# Substitutions in a nanobody against a DUF4376 domain-containing protein

The target is a DUF4376 domain-containing protein.

Target sequence: MKQYFKIENGQKVFAGRRIVIGDMQVINPTHEQYLEAGYEEYVSPDPTPEELLERAISSKIARINSHDTSDAVNSFMLGGKSVWLSKADRVGLINSVNIEKQAGKEETTLWFDGIKYTLPVSEALLRLNELELYALKCYNVTQQHIAAVKALQTVEEVKEYDHTTGYPERLVFYI

Starting nanobody, numbered sequentially along the chain: QVQLQESGGGLVQPGGSLRLSCAASGTNVKNNNMGWYRQAPGKERELVASILTPVIIGYAESVEGRFTISRDNVKNTLYLQMNSLKPEDTAMYYCRDITTNSWGQGTQVTVSS

Structure prediction before any mutation:
């Protein structure tokens, strides 16, 4: 959508889709009608090198965050099967199993991908805590990549940055 | 080399029972993660039940309460007791040593009236 403006009191004043030409209101004016009313076409400037860099950095950060939540980073193996748990699920399970422990229960039930696992409370807490430490390492790598990308000074450096490195190996439970 | 041999499949009426056996050699069912899987026609192979070392027992929702996985460490044999069988349980059943990623040949279970 092209934009049109006048200079009034040293300021650009942008026209809407309704303008006045003589005694008439004109709705959805043509280019020529805007000019007849004394408006000029606004031509936006090309992006500056700084704007292009900001766009590249923002795009790379989006890729970093997508990778952080992908199966390559935030999944684990359980008995030969890949499993993925959100942070909310991991925190909720740890809290619930701790409550079961305080209530004197010796075993707990956990569900992953339609499988009901029954195991000692101590084993469940051990593995859930290992998973949280792994997730913390992944989080720290992701933050390091974000910081490194924000410090780059050219679009080429941003495009060449490999945000997939440095992540810990996925945890493997019970092979 | 790990070898797993299933037996105990067959034809049974709905509501019936079967016990599958998996005789293992070249591995130790006591020390390894073991599981039963099944594959129905036109479907992907799915986990039915597992024993994960140390003492984690898992069951698919569709068989929970009806199937029981167990092992006899002296006979080096894994079992699947299947009760209250349904037509939906019809499948080829496979024993797997998950630790070594070894599979048996399978035994057919058919549940029909």
């Amino acid at each position: 959508m092209k934009q049109y403006f006048k200079i009034e009191n040293g300021q650009k004043v942008f026209a809407g889709r309704r303008i006045v030409i003589g005694d008439m209101q004109v709705i959805n004016p043509t280019h020529e009608q805007y000019l007849e009313a004394g408006y000029e076409e606004y031509v936006s400037p090309d992006p500056t090198p700084e704007e292009l860099l900001e766009r590249a950095i923002s795009s790379k950060i989006a890729r970093i965050n997508s990778h952080d939540t992908s199966d390559a980073v935030n999944s684990f193996m359980l008995g030969g099967k890949s499993v993925w748990l959100s942070k909310a699920d991991r925190v909720g399970l740890i809290n619930s199993v701790n409550i079961e422990k305080q209530a004197g229960k010796e075993e707990t039930t956990l569900w992953f991908d339609g499988i009901k696992y029954t195991l000692p409370v101590s084993e469940a807490l051990l593995r859930l805590n290992e998973l949280e430490l792994y997730a913390l390492k992944c989080y720290n790598v992701t933050q390091q990549h974000i910081a490194a990308v924000k410090a780059l000074q050219t679009v080429e450096e941003v495009k060449e940055y490999d945000h997939t490195t440095g992540y810990p190996e996925r945890l493997v439970f019970y092979i | 080399q790990v070898q797993l041999q299933e037996s105990g499949g067959g034809l049974v009426q709905p509501g019936g029972s079967l016990r599958l056996s998996c005789a293992a050699s070249g591995t130790n069912v006591k020390n390894n993660n073991m599981g039963w899987y099944r594959q129905a026609p036109g479907k992907e192979r799915e986990l039915v039940a597992s024993i994960l070392t140390p003492v984690i027992i898992g069951y698919a929702e569709s068989v929970e309460g009806r199937f029981t996985i167990s092992r006899d460490n002296v006979k080096n044999t894994l079992y699947l007791q299947m009760n209250s069988l349904k037509p939906e349980d019809t499948a080829m059943y496979y024993c797997r040593d998950i630790t070594t990623n070894s599979w048996g040949q399978g035994t057919q279970v058919t549940v029909s009236s």

All structures and changes in binding were computed, and none was measured.

## Candidate 1

The substitutions p.Leu52Arg and p.Tyr59Lys, both in CDR2, were predicted to bind far worse than the starting design, which remained the baseline. Leu52 had rested against target Gly79, Tyr117 and Tyr174, while Tyr59 had made a backbone-to-backbone hydrogen bond with target Lys116. The candidate could not be placed reliably, so its new contacts were unknown. Arginine may have suited the aromatic patch poorly, or lysine may have repelled Lys116.

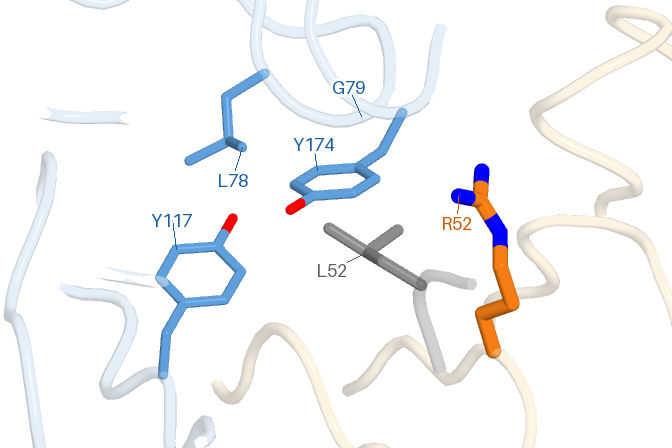
The p.Leu52Arg substitution is laid onto the earlier pose near target Gly79, Tyr117 and Tyr174, with the old side chain gray, the new one orange and target residues blue. Dashes in these pictures mark polar contacts in a single prediction; the text follows the consensus of the predictions, so the two can differ.

## Candidate 2

With p.Ile56Met and p.Ile57Thr in CDR2, computed binding went down sharply. Ile56 had nestled against target Tyr117, Leu119 and Tyr174, and the backbone of Ile57 had paired with that of target Thr118. No dependable pose emerged. Threonine could in principle make the same backbone bond, but the longer, more flexible methionine may have fitted the hydrophobic patch poorly.

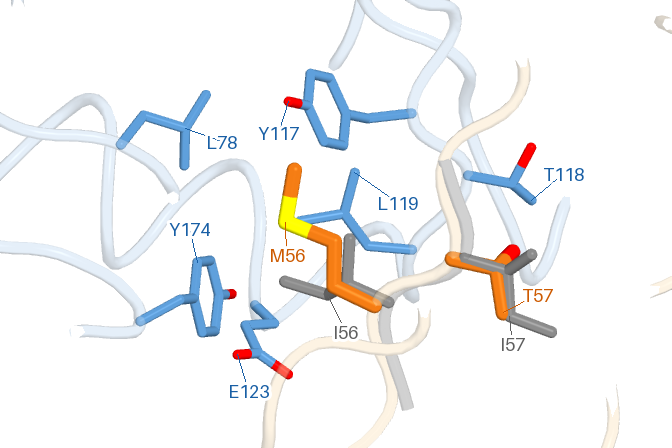
The p.Ile56Met and p.Ile57Thr substitutions are shown with target Tyr117, Thr118, Leu119 and Tyr174.

## Candidate 3

Combining p.Asn33Leu in CDR1 with p.Leu52Ile and p.Ile57Ser was predicted to be very harmful. Asn33 had touched target Tyr174 and hydrogen-bonded to its backbone, a bond no leucine side chain can make. That loss was a plausible cause, although the pose was unresolved and both CDR2 substitutions also altered contact residues.

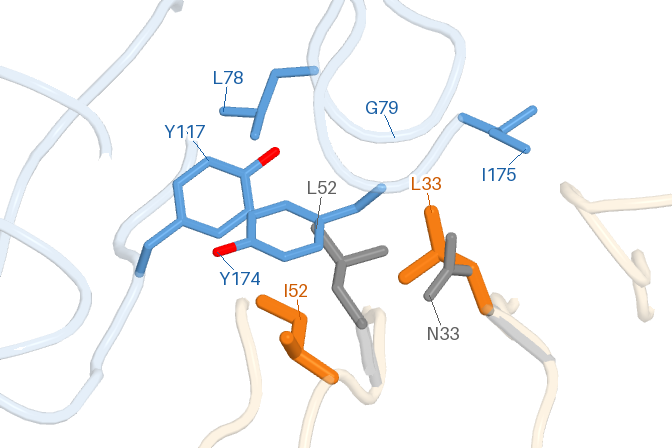
The p.Leu52Ile and p.Asn33Leu substitutions are laid onto the earlier pose near target Tyr117, Tyr174 and Ile175.

## Candidate 4

The pair p.Asn31Ile in CDR1 and p.Thr53Val in CDR2 came out far behind in the prediction. Asn31 had made no consistent contact, and Thr53 had only grazed target Tyr174, yet the candidate found no convincing position. Both substitutions removed polar groups, but the contacts did not explain so large a drop.

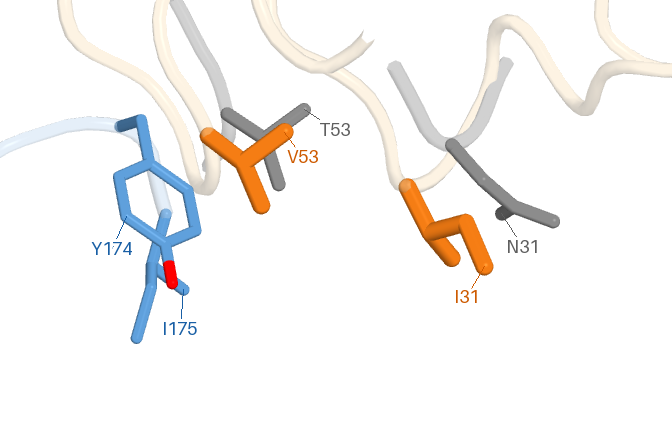
The p.Thr53Val and p.Asn31Ile substitutions are shown with target Tyr174 and Ile175.

## Candidate 5

Together, p.Thr53Leu and p.Gly58Ala were predicted to diminish binding greatly. Gly58 had lain lightly along target Ile115, Lys116 and Tyr117, between the binder residues whose backbones paired with that strand. Even a methyl group might have crowded this spot, but without a trustworthy pose, leucine at 53 was equally open to suspicion.

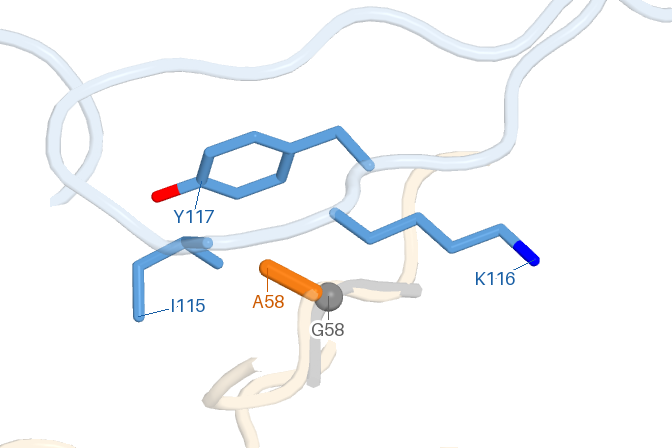
The p.Gly58Ala substitution is laid onto the earlier pose beside target Ile115, Lys116 and Tyr117.

## Candidate 6

For p.Asn33Ile, p.Pro54Lys and p.Tyr59Asp, the prediction was much worse binding. Isoleucine could not reproduce the hydrogen bond of Asn33, and lysine replaced a rigid proline that had leaned on target Glu123 and Tyr174. The new charges might have seemed to complement target Glu123 and Lys116, but no reliable complex was found.

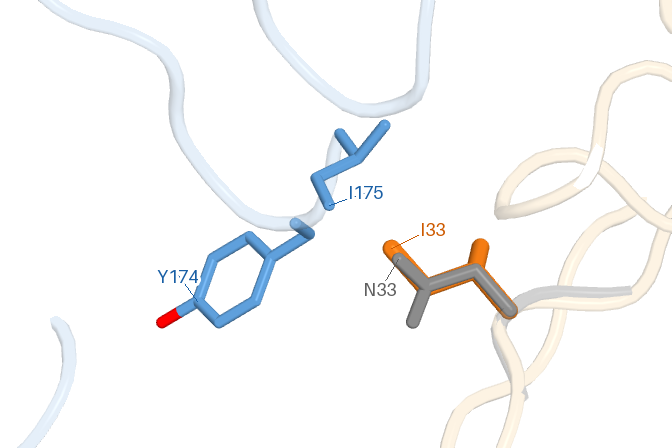
The p.Asn33Ile substitution is laid onto the earlier pose near target Tyr174 and Ile175.

## Candidate 7

Computed binding fell steeply with p.Ser50Pro, p.Pro54Thr and p.Tyr59Phe. Ser50 had only brushed target Tyr117, and phenylalanine merely removed a hydroxyl from Tyr59. Adding one proline and removing another may have reshaped CDR2, though the uncertain pose left this untested.

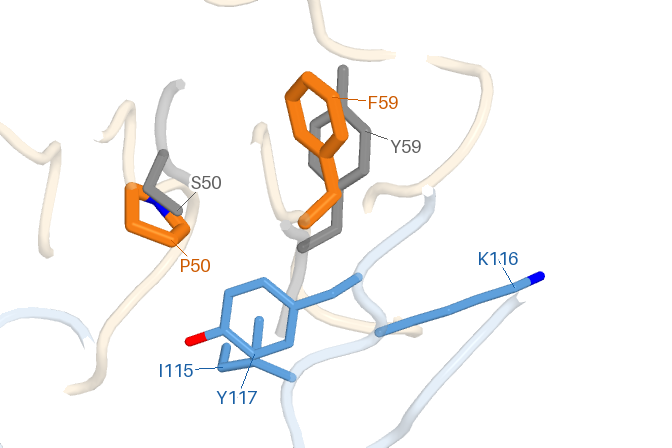
The p.Tyr59Phe and p.Ser50Pro substitutions are shown with target Ile115, Lys116 and Tyr117.

## Candidate 8

The candidate carrying p.Leu52Arg and p.Pro54Leu was predicted to bind far worse, so the starting design was still the baseline. Both original residues had touched target Tyr174, and their replacements could not be placed with confidence. Arg52 had now fared badly with different partners, which suggested, without proving, that a long charged side chain did not suit this site.

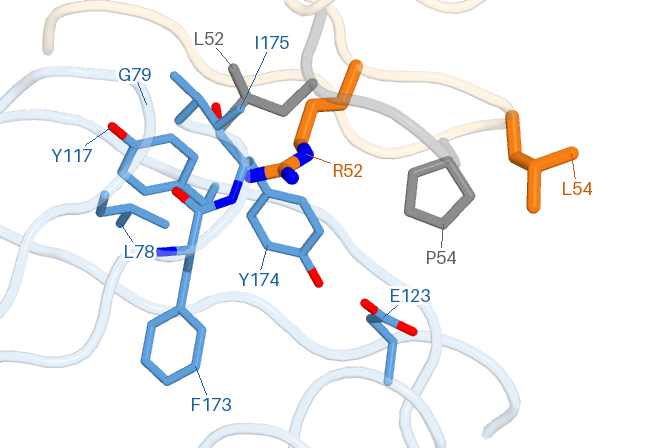
The p.Leu52Arg and p.Pro54Leu substitutions are laid onto the earlier pose near target Tyr117, Glu123 and Tyr174.

## Candidate 9

The pair p.Ile57Leu and p.Tyr59Ile came out ahead in the prediction and became the baseline. Both positions kept their backbone hydrogen bonds, to target Thr118 and Lys116 respectively, and Ile59 added a packing contact with Lys116. Isoleucine favors strand conformations and can lie against the hydrocarbon part of lysine, which may have helped, although the substitutions were not tested separately.

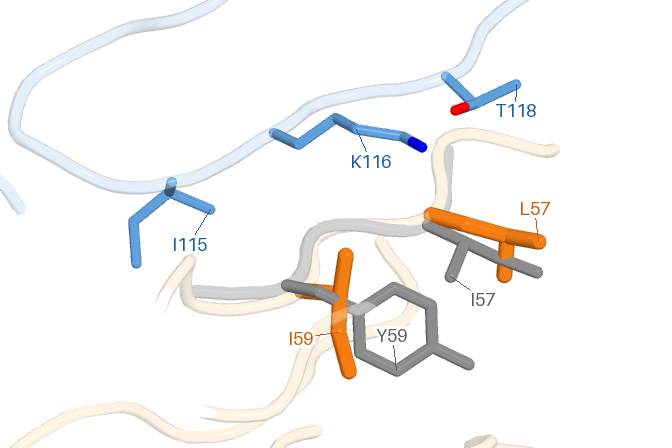
The p.Tyr59Ile and p.Ile57Leu substitutions are shown with target Ile115, Lys116 and Thr118.

## Candidate 10

Introducing p.Leu52Phe and p.Ile56Pro was predicted to be severely harmful. In the baseline, Leu52 met target Gly79 and Tyr174, and Ile56 met Tyr117, Leu119, Glu123 and Tyr174. The candidate had no credible pose. Phenylalanine may have been too bulky, or proline may have bent the backbone just before its pairing with the target strand.

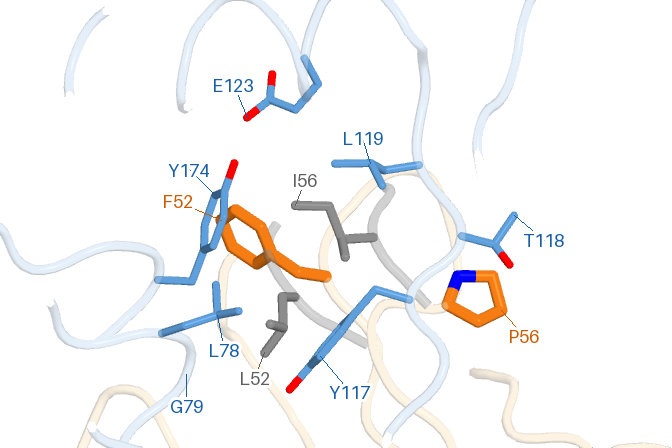
The p.Leu52Phe and p.Ile56Pro substitutions are laid onto the earlier pose near target Gly79, Tyr117, Leu119 and Tyr174.

## Candidate 11

The substitutions p.Val55Arg and p.Ile56Val were predicted to boost binding, and both were carried forward. Arg55 lay against target Pro120, as valine had, with no salt bridge evident. Val56 kept target Leu119 and Tyr174 but gave up Tyr117 and Glu123, while Ile98 in CDR3 lost touch with target Gly79. The smaller valine may have let the loop settle more comfortably, but the contacts alone did not explain the gain.

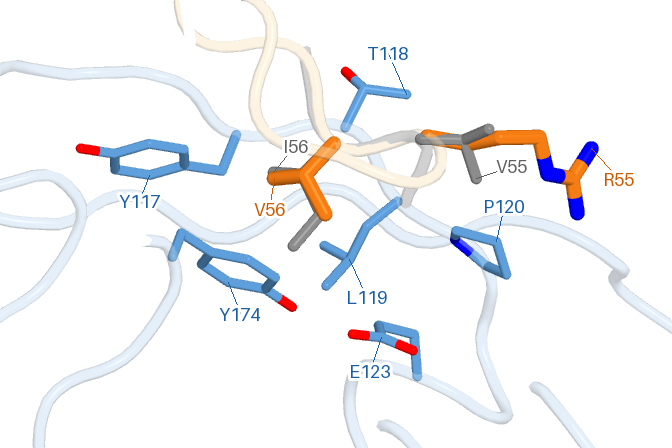
The p.Ile56Val and p.Val55Arg substitutions are shown with target Leu119, Pro120, Glu123 and Tyr174.

## Candidate 12

With p.Leu52Val and p.Val56Gly, computed binding went down, and the baseline stood. Val52 touched target Ile175 instead of Gly79 and Tyr174, while Gly56 only skimmed Thr118, Leu119 and Pro120. Target Tyr174 also lost its packing with binder Asn33, though it gained Ile98. Shrinking both side chains probably left the hydrophobic patch underfilled.

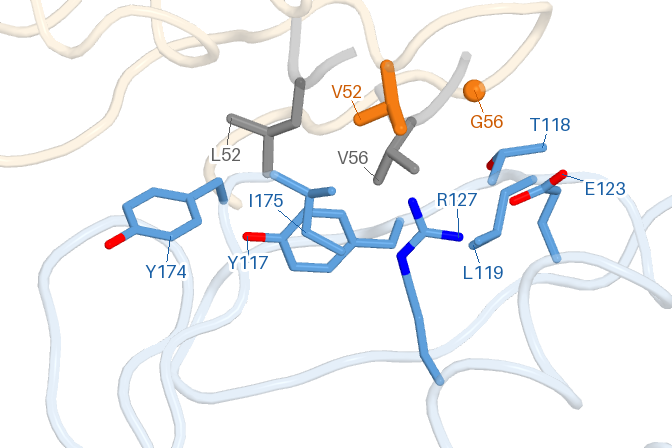
The p.Val56Gly and p.Leu52Val substitutions are shown with target Leu119, Tyr174 and Ile175.

## Candidate 13

The combination of p.Thr53Lys, p.Leu57Ile and, in CDR3, p.Thr99Leu was predicted to bind better and became the baseline. Thr99 had lacked a steady partner, whereas Leu99 sat against Ile175, the target's last residue. Binder Asn33 gained a hydrogen bond to the backbone of Ile175, although Ile59 lost its packing with target Lys116. Lys53 only grazed target Glu123 and Tyr174, and the restored Ile57 kept the bond to Thr118. A firmer hold on the target's C-terminus was a plausible explanation, but no substitution was isolated.

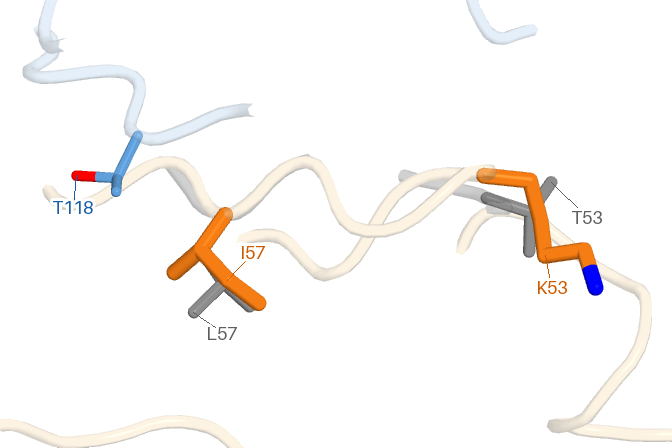
The p.Leu57Ile and p.Thr53Lys substitutions are shown with target Thr118.

## Candidate 14

The pair p.Asn33Tyr and p.Leu52Pro fell far behind in the prediction. Tyr33 still touched target Tyr174 but lost the hydrogen bonds to the Tyr174 and Ile175 backbones, and Pro52 met Ile175 in place of Tyr174. Binder Pro54, Val56 and Ile98 lost contacts with target Glu123, Tyr174 and Ile175, respectively. Leu99 reached Tyr174, and Lys53 formed a salt bridge with Glu123 while nearing the like charge of target Arg127. The new contacts apparently could not make up for those lost.

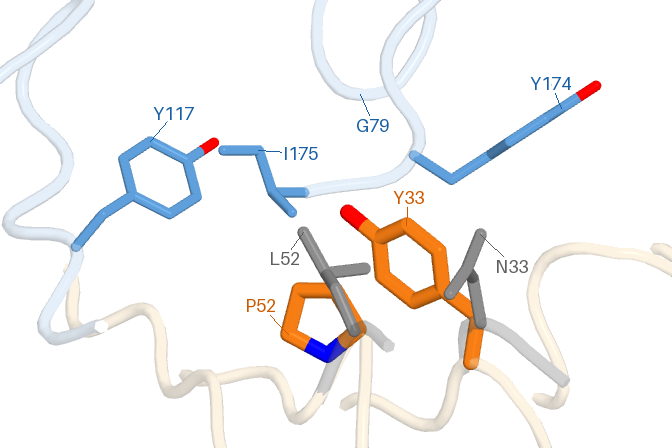
The p.Asn33Tyr and p.Leu52Pro substitutions are shown with target Tyr117, Tyr174 and Ile175.

## Candidate 15

Making p.Gly58Lys and p.Leu99Met was predicted to diminish binding drastically, and no reliable pose was obtained. Lysine put bulk and positive charge where glycine had run close to target Lys116, and methionine replaced the leucine touching target Ile175. As in candidate 5, a lack of room at position 58 was a possible cause.

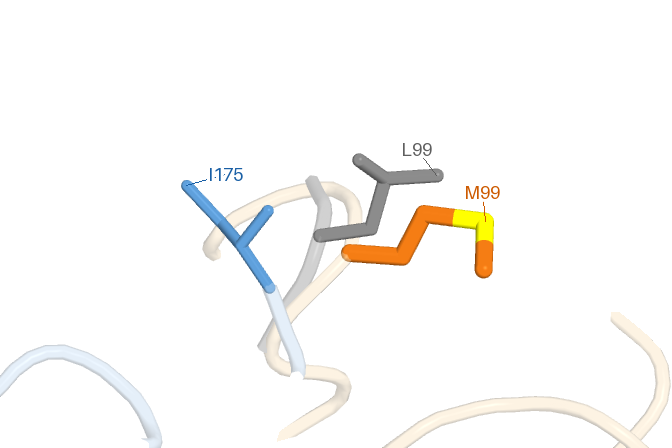
The p.Leu99Met substitution is laid onto the earlier pose beside target Ile175.

## Candidate 16

Computed binding dropped heavily with p.Pro54Lys and p.Leu99Ile. Pro54 had rested on target Glu123 and Leu99 on target Ile175, but the new contacts could not be established. Every candidate lacking Pro54 had fared badly, so its rigid ring may have mattered more than a charge opposite Glu123. The different branching of Ile99 could also have contributed.

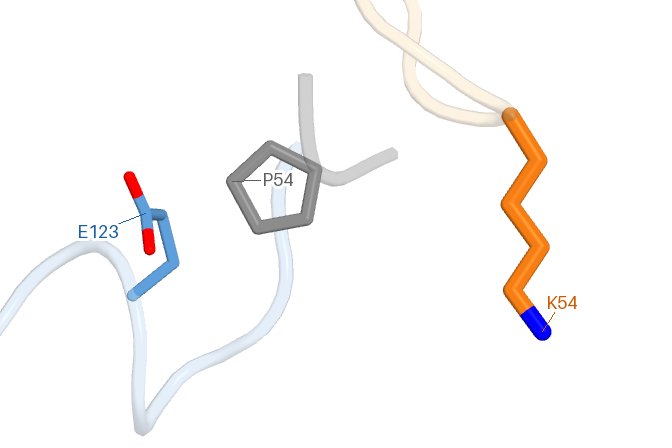
The p.Pro54Lys substitution is laid onto the earlier pose beside target Glu123.

## Candidate 17

The substitutions p.Lys53Leu, p.Arg55Ser and p.Val56Ile were predicted to bind much worse. Leu53 only brushed target Tyr174, and the short Ser55 no longer packed against target Pro120. Ile56 regained target Tyr117 and Glu123, but binder Asn33 lost its bond to Ile175. Broader contact at position 56 thus came with a poorer hold elsewhere.

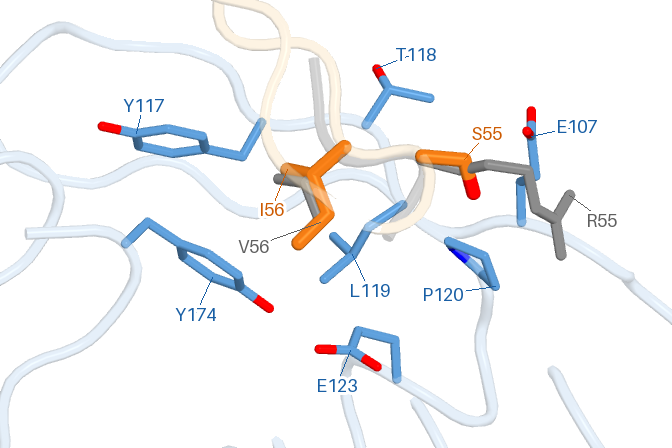
The p.Val56Ile and p.Arg55Ser substitutions are shown with target Tyr117, Leu119, Pro120, Glu123 and Tyr174.

## Candidate 18

Pairing p.Val56Ile with p.Ile59Thr was predicted to be harmful, leaving the baseline unchanged. Ile56 added a contact with target Glu123, and Thr59 kept the backbone bond to target Lys116. However, binder Asn33 lost its packing on Tyr174 and its hydrogen bonds to Tyr174 and Ile175. Asn33 had also suffered in candidate 17, hinting that the larger Ile56 shifted the binder against the target's C-terminus.

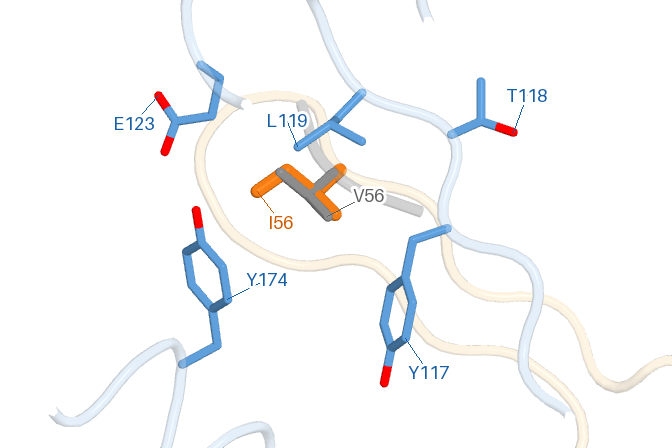
The p.Val56Ile substitution is shown with target Leu119, Glu123 and Tyr174.

## The final design

Candidate 13 was the best overall. It was predicted to bind far better than the starting nanobody, with moderate confidence in its modelled interface. It differed from the start by p.Thr53Lys, p.Val55Arg, p.Ile56Val, p.Tyr59Ile and p.Thr99Leu.

Final sequence: QVQLQESGGGLVQPGGSLRLSCAASGTNVKNNNMGWYRQAPGKERELVASILKPRVIGIAESVEGRFTISRDNVKNTLYLQMNSLKPEDTAMYYCRDILTNSWGQGTQVTVSS

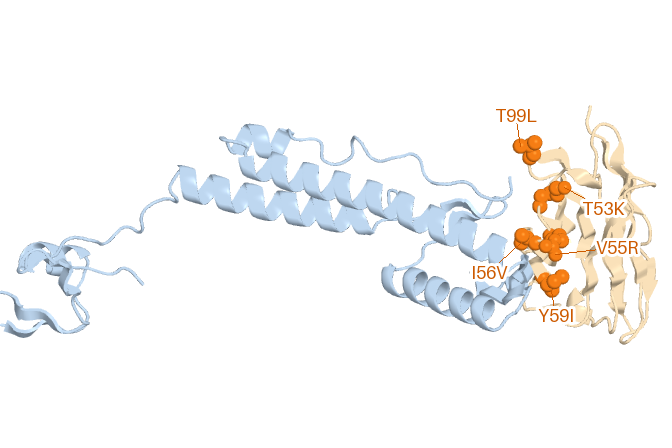
The whole final complex is shown with the target pale blue, the binder pale orange and the side chains that differ from the start as orange spheres.

## What this target wants from a binder

The predictions favored a CDR2 that ran alongside the target's strand, with binder positions 57 and 59 pairing through their backbones with Thr118 and Lys116. Isoleucine or leucine suited 57, isoleucine suited 59, and glycine was favored between them. The framework extended this surface: Leu47 met target Ile115, Glu61 touched Trp111 and bonded to the Gly114 backbone, and Glu64 formed a salt bridge with Lys116. These framework residues were never varied.

Around target Leu119 and the C-terminal Tyr174 and Ile175, the predictions favored modest aliphatic side chains, namely Leu52, Val56, Ile98 and Leu99, together with Asn33 as a hydrogen-bond partner for the target backbone. The preferred loop also had Lys53, a rigid Pro54 against target Glu123, and Arg55 against target Pro120.

The predictions disfavored replacing Asn33, Leu52, Pro54 or Gly58, adding prolines to CDR2, placing hydrophobic residues at 53 or polar ones at 57 and 59, and making Val56 larger or smaller. Because every candidate combined substitutions, these preferences remained inferences about individual positions.